Engineer: Which surface does the binder cover on this DUF998 domain-containing protein from Geodermatophilaceae?
The target sequence is MLAASALFSATAAYGAVVGVREDVPGEPLGWRPPGKVSTHEIVGLGSGTMAPWPMPVAAVIAALASRPDSTVPAQVCLGIGSACLVGTVVEPVTWGRRSTSRATTLTTALHLLSGAALVLTARRAVLTSRRLP
The starting 86-residue minibinder is MDEEDERLLREFGEELARALREGGDDPGAAMAEVIISFIVKLADRDPELKEVMKALLRAYRAKAGEGPADEQTRAPLDEILELLSR

The two are predicted to dock like this:
Amino acid sequence: MLAASALFSATAAYGAVVGVREDVPGEPLGWRPPGKVSTHEIVGLGSGTMAPWPMPVAAVIAALASRPDSTVPAQVCLGIGSACLVGTVVEPVTWGRRSTSRATTLTTALHLLSGAALVLTARRAVLTSRRLP
Amino acid sequence: MDEEDERLLREFGEELARALREGGDDPGAAMAEVIISFIVKLADRDPELKEVMKALLRAYRAKAGEGPADEQTRAPLDEILELLSR
């Protein structure tokens, strides 16, 4: 769970750079917030190539707070991973709807991979915690 | 992660890498089938996860269905929801 949260955080950091360099605002289902991509990323809206930064921060905190006798940290990571997957799928850049590059596509692939890893490891942690006497 | 989860993630990573190498000028389109297939396979691993994903996708789709929206973005969402509802 911590390794997946670290990968997700690294992915979001890379996506932040790509989003600013290539001017890729978040456009969930075609809706584009006003302003600069750098502003969106700083305030926690994310971008077309970056998950909102509260997500990786919360995932790392929950992973560090993980305990065998509680499913709450793992459920937080599961929710964050699920939101990462859904949030990526609703962006037009994911489906090639904007001018795309290999960098933007790589960030999409990395967010899908890290979100999936977070979901699968968090799910495993939930199941393990439920089995403890 | 168990071995089936690791296999699922490894297969997905390999398919994405292939799509990136072979996608040419439209790498996003090359990844579309890979993404849809993976989301369905992932949701099939856990009924609770499947219901969460369906609820979130439905909420987003409902907002998009009434305004101008990119049909190419809506079509993959509709396909994912159809496959998850079987």
């Amino acid at each position: 769970m911590l390794a997946a949260s670290a990968l997700f955080s690294a992915t979001a950091a890379y996506g932040a750079v790509v989003g600013v360099r290539e001017d890729v605002p978040g456009e969930p289902l075609g809706w584009r917030p006003p302003g600069k991509v750098s502003t969106h990323e700083i305030v926690g809206l994310g971008s077309g190539t970056m998950a909102p930064w509260p997500m990786p921060v919360a995932a790392v905190i929950a992973a560090l707070a993980s305990r065998p006798d509680s499913t709450v940290p793992a459920q937080v990571c599961l929710g964050i991973g699920s939101a990462c997957l859904v949030g990526t799928v609703v962006e037009p850049v994911t489906w090639g709807r904007r001018s795309t590059s290999r960098a933007t596509t790589l960030t999409t692939a990395l967010h899908l991979l890290s979100g999936a890893a977070l979901v699968l490891t968090a799910r495993r942690a939930v199941l393990t915690s439920r089995r403890l006497p | 992660m168990d071995e089936e989860d690791e296999r699922l993630l490894r297969e997905f990573g390999e398919e994405l890498a292939r799509a990136l190498r072979e996608g040419g000028d439209d790498p996003g389109a090359a990844m579309a089938e890979v993404i849809i297939s993976f989301i369905v396979k992932l949701a099939d691993r856990d009924p609770e996860l499947k219901e969460v994903m369906k609820a979130l996708l439905r909420a987003y789709r409902a907002k998009a269905g009434e305004g101008p929206a990119d049909e190419q973005t809506r079509a993959p969402l509709d396909e994912i929801l159809e496959l998850l509802s079987r």

Analyst: A mostly helical, hydrophobic face. Binder helices 1 and 2 lie along the target stretch from T105 to L120, while helices 3 and 4 cover target V86, V89 and V90. Target W95 sits between helices 2 and 4, and target R97, R123 and R124 line the edges. All structures and binding changes here come from computed interfaces, not measurements. Each mutant is compared with the reference, the best design so far, and its mutations are kept only if it improves on it.

Engineer: Is T73Y predicted to strengthen or weaken binding?

Analyst: To weaken it. Binder T73, in helix 4, only grazes target L29, V90, P92, W95 and R97. The mutant has no reliable placement on the target, perhaps because tyrosine is too bulky for that space.

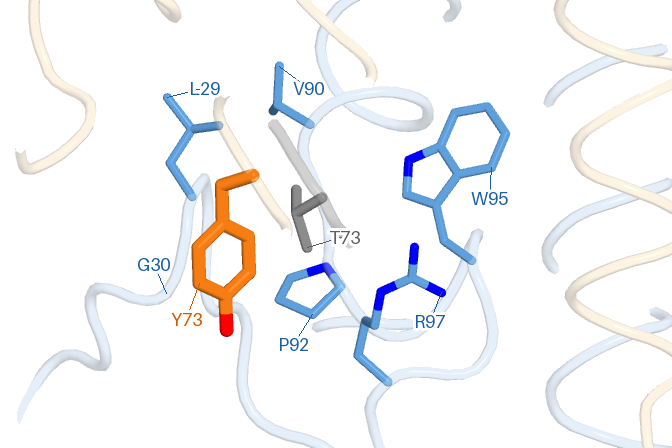
T73Y laid onto the earlier pose near target L29, V90 and W95, with the old side chain gray, the new one orange and target residues blue. Here and below, any dashes link polar atoms that lie close in one sampled model; the description keeps to bonds found in a majority of the models.

Engineer: Where does D26K with P76D stand against the reference?

Analyst: Far behind in predicted binding, with no dependable pose. Binder D26, in a loop, just brushes target G96, while P76 in helix 4 rests against target W95. Putting a charge against that ring may be costly, but the two mutations can't be separated.

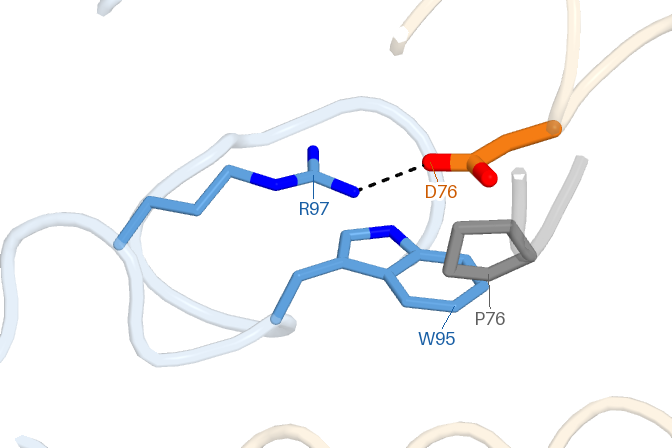
P76D with target W95 and R97.

Engineer: What do D5I, Y60S and T73D together do to the interaction?

Analyst: They are predicted to loosen it greatly, leaving the pose uncertain. Helix 1 loses the acid that pairs with target R123, helix 3 loses the ring covering target L29, V86 and V90, and position 73 brings a charge near that same greasy patch. Any of these could hurt.

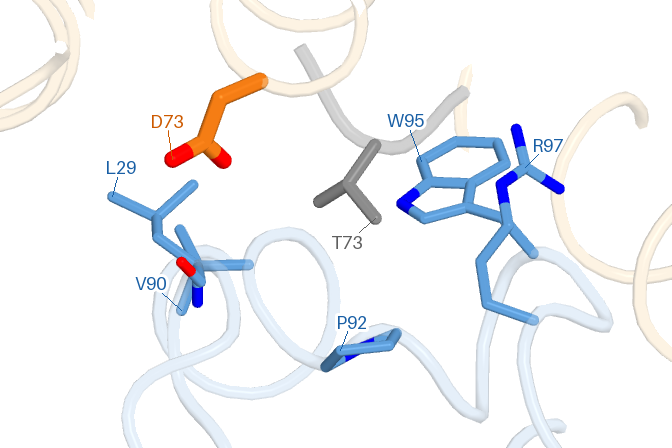
T73D laid onto the earlier pose near target L29, V90 and W95.

Engineer: What's the binding verdict on R45E, L77Y and I80L?

Analyst: Indifferent, with no real change predicted. At the end of binder helix 2, E45 forms a salt bridge with target R123, where R45 has a backbone hydrogen bond but a like charge. In helix 4, Y77 keeps target V90 but loses V89, and L80 gives up a faint touch on V89. Gains and losses may cancel.

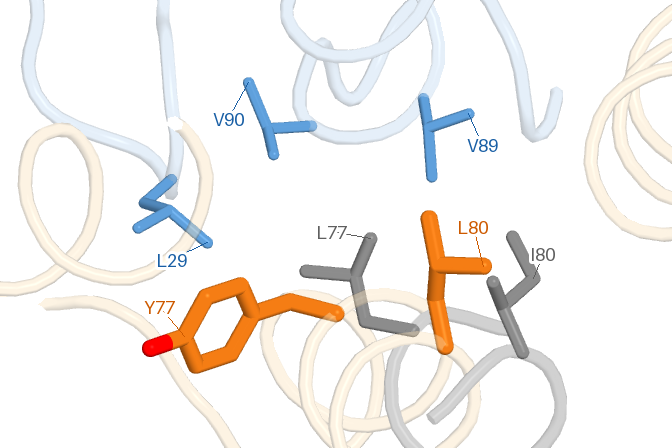
L77Y and I80L with target L29, V89 and V90.

Engineer: Does Q72Y strengthen or weaken binding?

Analyst: Neither; predicted binding stays about the same. Binder Q72, in helix 4, hydrogen-bonds to target R97, whereas tyrosine only leans against it. The salt bridge from binder D5 to target R123 also goes, with no evident net cost.

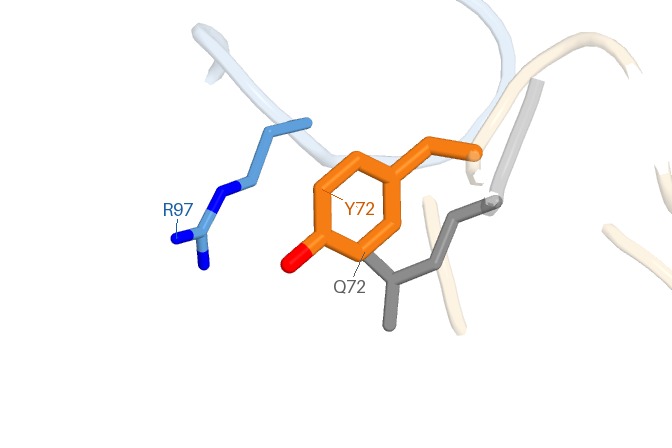
Q72Y with target R97.

Engineer: How does L77G compare with the reference?

Analyst: It falls behind in predicted binding and can't be placed with confidence. Binder L77 covers target V89 and V90. Glycine removes that hydrophobic cover and tends to destabilize helices, and either effect could explain the loss.

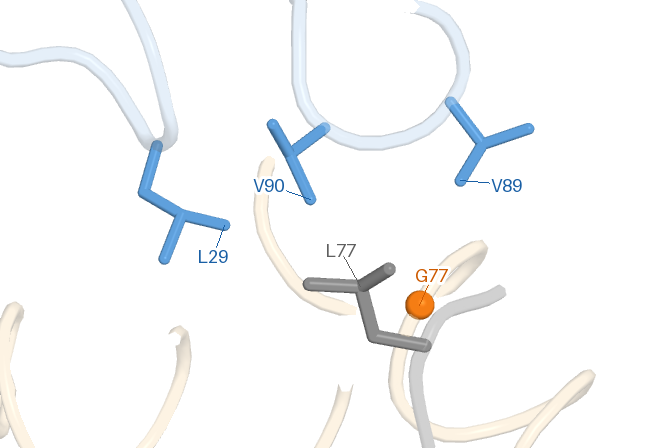
L77G with target L29, V89 and V90.

Engineer: Say what Q72H does to the interaction.

Analyst: Nothing notable; the modelled interaction holds. Histidine stays against target R97 without the hydrogen bond, while binder T73 picks up target V90 and binder I80 picks up W95. As with tyrosine, that bond looks dispensable.

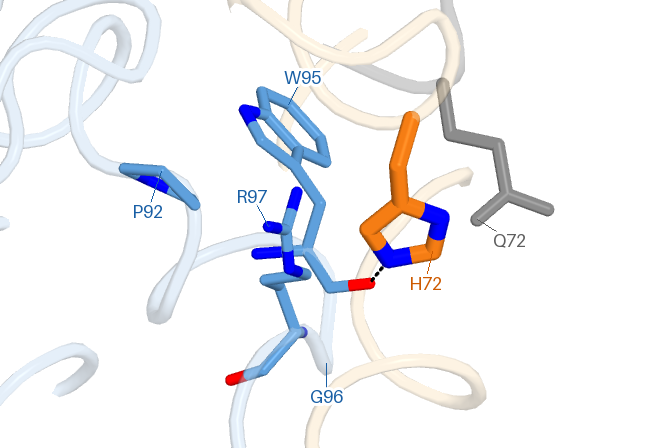
Q72H with target P92, W95 and R97.

Engineer: What's the verdict on D26Q, D46W and P76V?

Analyst: Unfavorable, with much weaker binding predicted and no trustworthy pose. Binder D46, in the loop after helix 2, forms a salt bridge with target R123 that tryptophan cannot make. That is a plausible cause, but the residues facing target G96 and W95 change too.

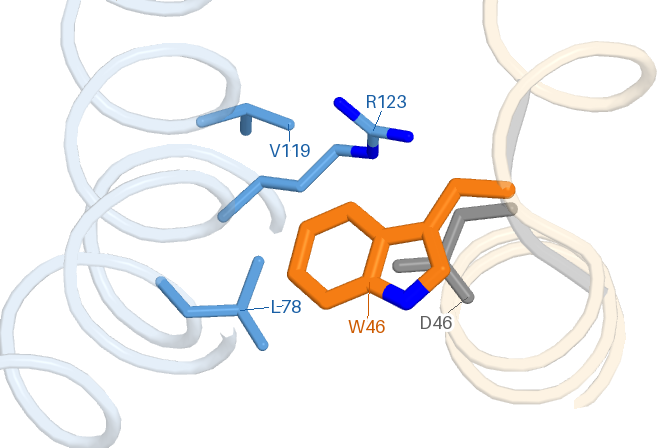
D46W with target L78, V119 and R123.

Engineer: Is D26S expected to strengthen or weaken binding?

Analyst: Neither; the prediction hardly moves. Serine loses the aspartate's glancing contact with target G96, so this binder loop position seems to contribute little.

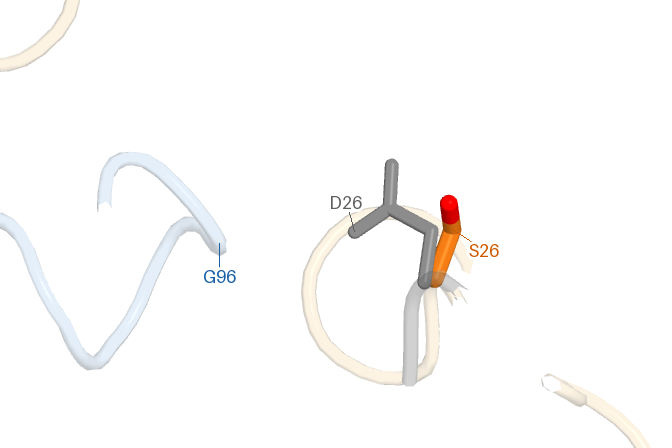
D26S with target G96.

Engineer: Where does the mutant with L9F, D46N and Q72M stand?

Analyst: Far behind the reference in the predictions, with its placement unresolved. Binder L9, in helix 1, fits against target A116, A117 and L120, where phenylalanine may be too large. N46 lacks the charge that pairs with target R123, and M72 can't make the hydrogen bond to R97. Earlier substitutions at 72 are tolerated, so the other two are likelier suspects.

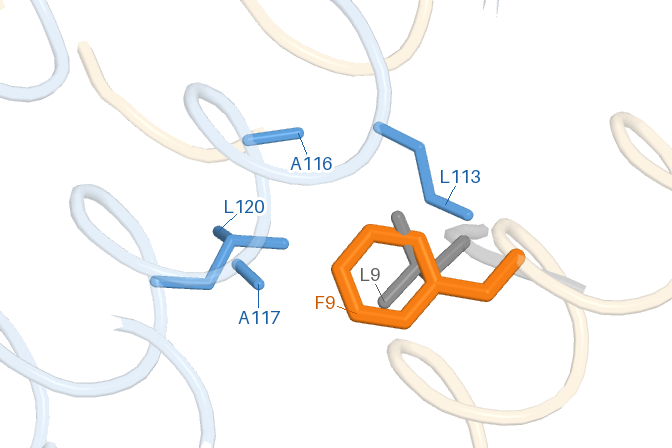
L9F with target L113, A116, A117 and L120.

Engineer: What does M53W do to the interaction?

Analyst: It tightens the modelled interaction, and this mutant becomes the reference. Binder M53, in helix 3, has no lasting contact with the target. Tryptophan reaches target L85 and V119 and hydrogen-bonds to S82, so it probably fills unused space with a greasy ring that also offers a polar NH. Binder L77 loses target V89 and V90, though binder I80 takes up V89.

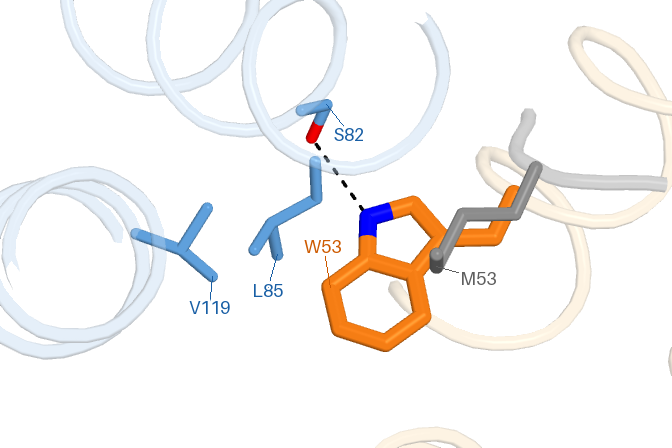
M53W with target S82, L85 and V119.

Engineer: What's the verdict on M31L with P76E?

Analyst: Unfavorable, with far weaker binding predicted. Binder M31, in helix 2, lies against target T105 and T108, which the shorter leucine only skims. E76 gains a hydrogen bond to target W95 and a salt bridge with R97, but binder I35 loses W95 and binder L20 loses its backbone bond to target R102. The new polar contacts apparently don't make up for the losses, though neither mutation is isolated.

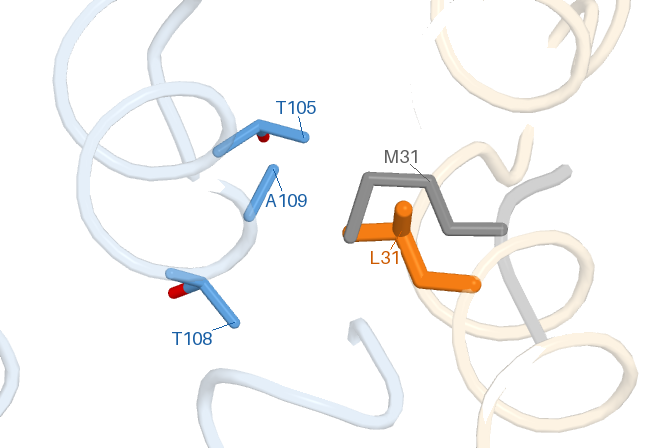
M31L with target T105, T108 and A109.

Engineer: Do I35L, T73I and P76V strengthen or weaken binding?

Analyst: They are predicted to strengthen it, and all three join W53 in the new reference. In binder helix 2, L35 keeps target L112 and trades W95 for L85. In helix 4, I73 meets target V90 and W95, where threonine meets L29, and V76 stays against W95. Modest aliphatic side chains seem to suit this patch, although the credit is shared. P76V also appears in an earlier, much poorer mutant, which points toward its partners there as the cause.

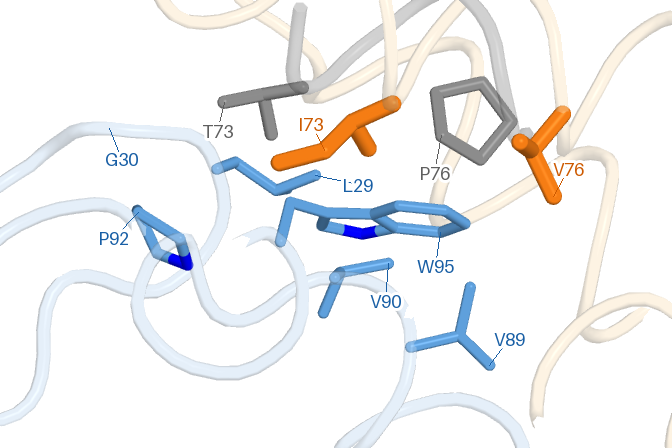
T73I and P76V with target L29, V89, V90 and W95.

Engineer: Where does D46Q with E48Y stand?

Analyst: Far behind the reference in predicted binding. Binder D46 pairs with target R123, and E48, in helix 3, pairs with target R130. Neither replacement keeps a stable contact, and the binder adopts a different pose, which suggests that one or both acids help hold it in register.

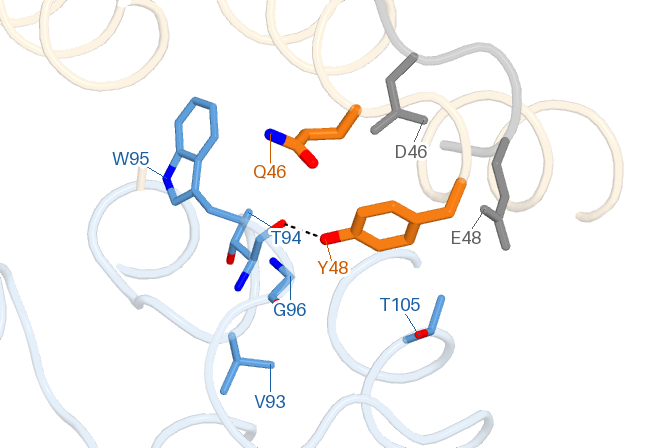
E48Y and D46Q, with the old binder laid onto the new pose, shown with target V93, T94, W95, G96 and T105.

Engineer: Say what L42Q with L57K does to the interaction.

Analyst: The pair is predicted to loosen it sharply. Binder L42, in helix 2, sits against target L120 and R123, while glutamine only grazes L120. In helix 3, K57 still touches target V86, as leucine does, but brings a charge to a nonpolar spot. Both probably erode the hydrophobic interface, despite some new contacts elsewhere.

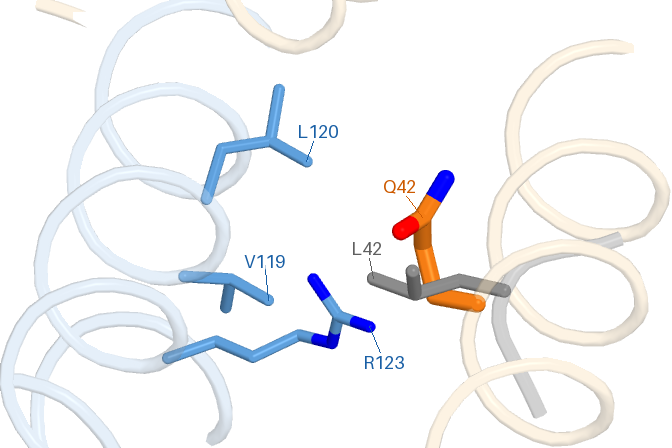
L42Q with target V119, L120 and R123.

Engineer: What's the verdict on D5E with I39M?

Analyst: Favorable, with stronger binding predicted, so both enter the reference. In binder helix 1, E5 keeps the salt bridges to target R123 and R124, and its longer chain also lies against L120 and R124. In helix 2, M39 just reaches target V86, where isoleucine has no regular contact. The glutamate shows the clearer gain, but neither is tested alone.

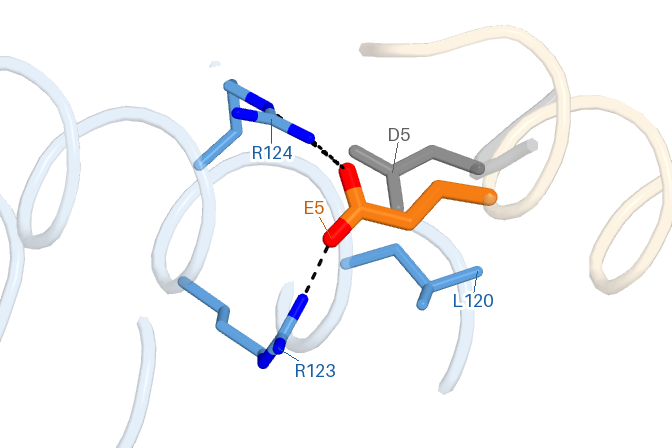
D5E with target L120, R123 and R124.

Engineer: Is E48I with A64R predicted to strengthen or weaken binding?

Analyst: To weaken it, so the reference stays. In binder helix 3, R64 forms a salt bridge with target E27, where alanine only brushes target L29. But I48 gives up the bridge to target R130, and binder D2 loses its bridge to target R124. Those losses may outweigh the gain.

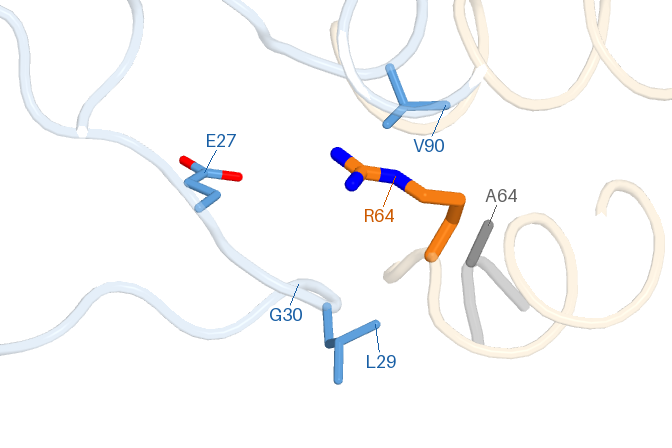
A64R with target E27, L29 and V90.

Engineer: Which design is best overall?

Analyst: The one carrying D5E, I35L, I39M, M53W, T73I and P76V. It has a confidently modelled interface and is predicted to bind far better than the start.
Its sequence is MDEEEERLLREFGEELARALREGGDDPGAAMAEVLISFMVKLADRDPELKEVWKALLRAYRAKAGEGPADEQIRAVLDEILELLSR

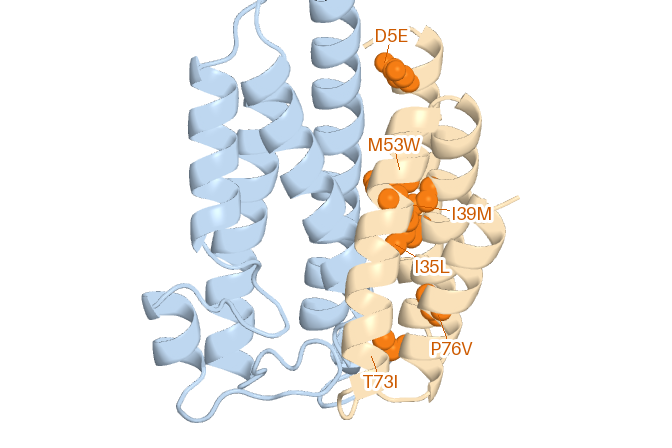
The whole final complex, with the target pale blue, the binder pale orange and side chains that differ from the start as orange spheres.

Engineer: What does this target want from a binder?

Analyst: The predictions favor a broad hydrophobic face with acids at its rim. Binder L9, F12, L16, M31, L35, F38 and L42 cover the target helix from T108 to L120, while L57, Y60 and L77 cover the patch around target V86 and V90. Tryptophan at binder 53, bonding to target S82, is the one improvement isolated to a single mutation. Modest aliphatic residues appear to suit binder 73 and 76, beside target V90 and W95. Acids at binder 5, 46 and 48 meet target R123, R124 and R130, and positions 26 and 72 tolerate some variation.

The predictions disfavor tyrosine at 73 and glycine at 77. On evidence from combined mutations only, they also argue against removing those acids, shortening M31, enlarging L9, or putting polar or charged side chains at 42, 57, 60, 73 or 76. A new salt bridge is no guarantee of better predicted binding when contacts are lost elsewhere.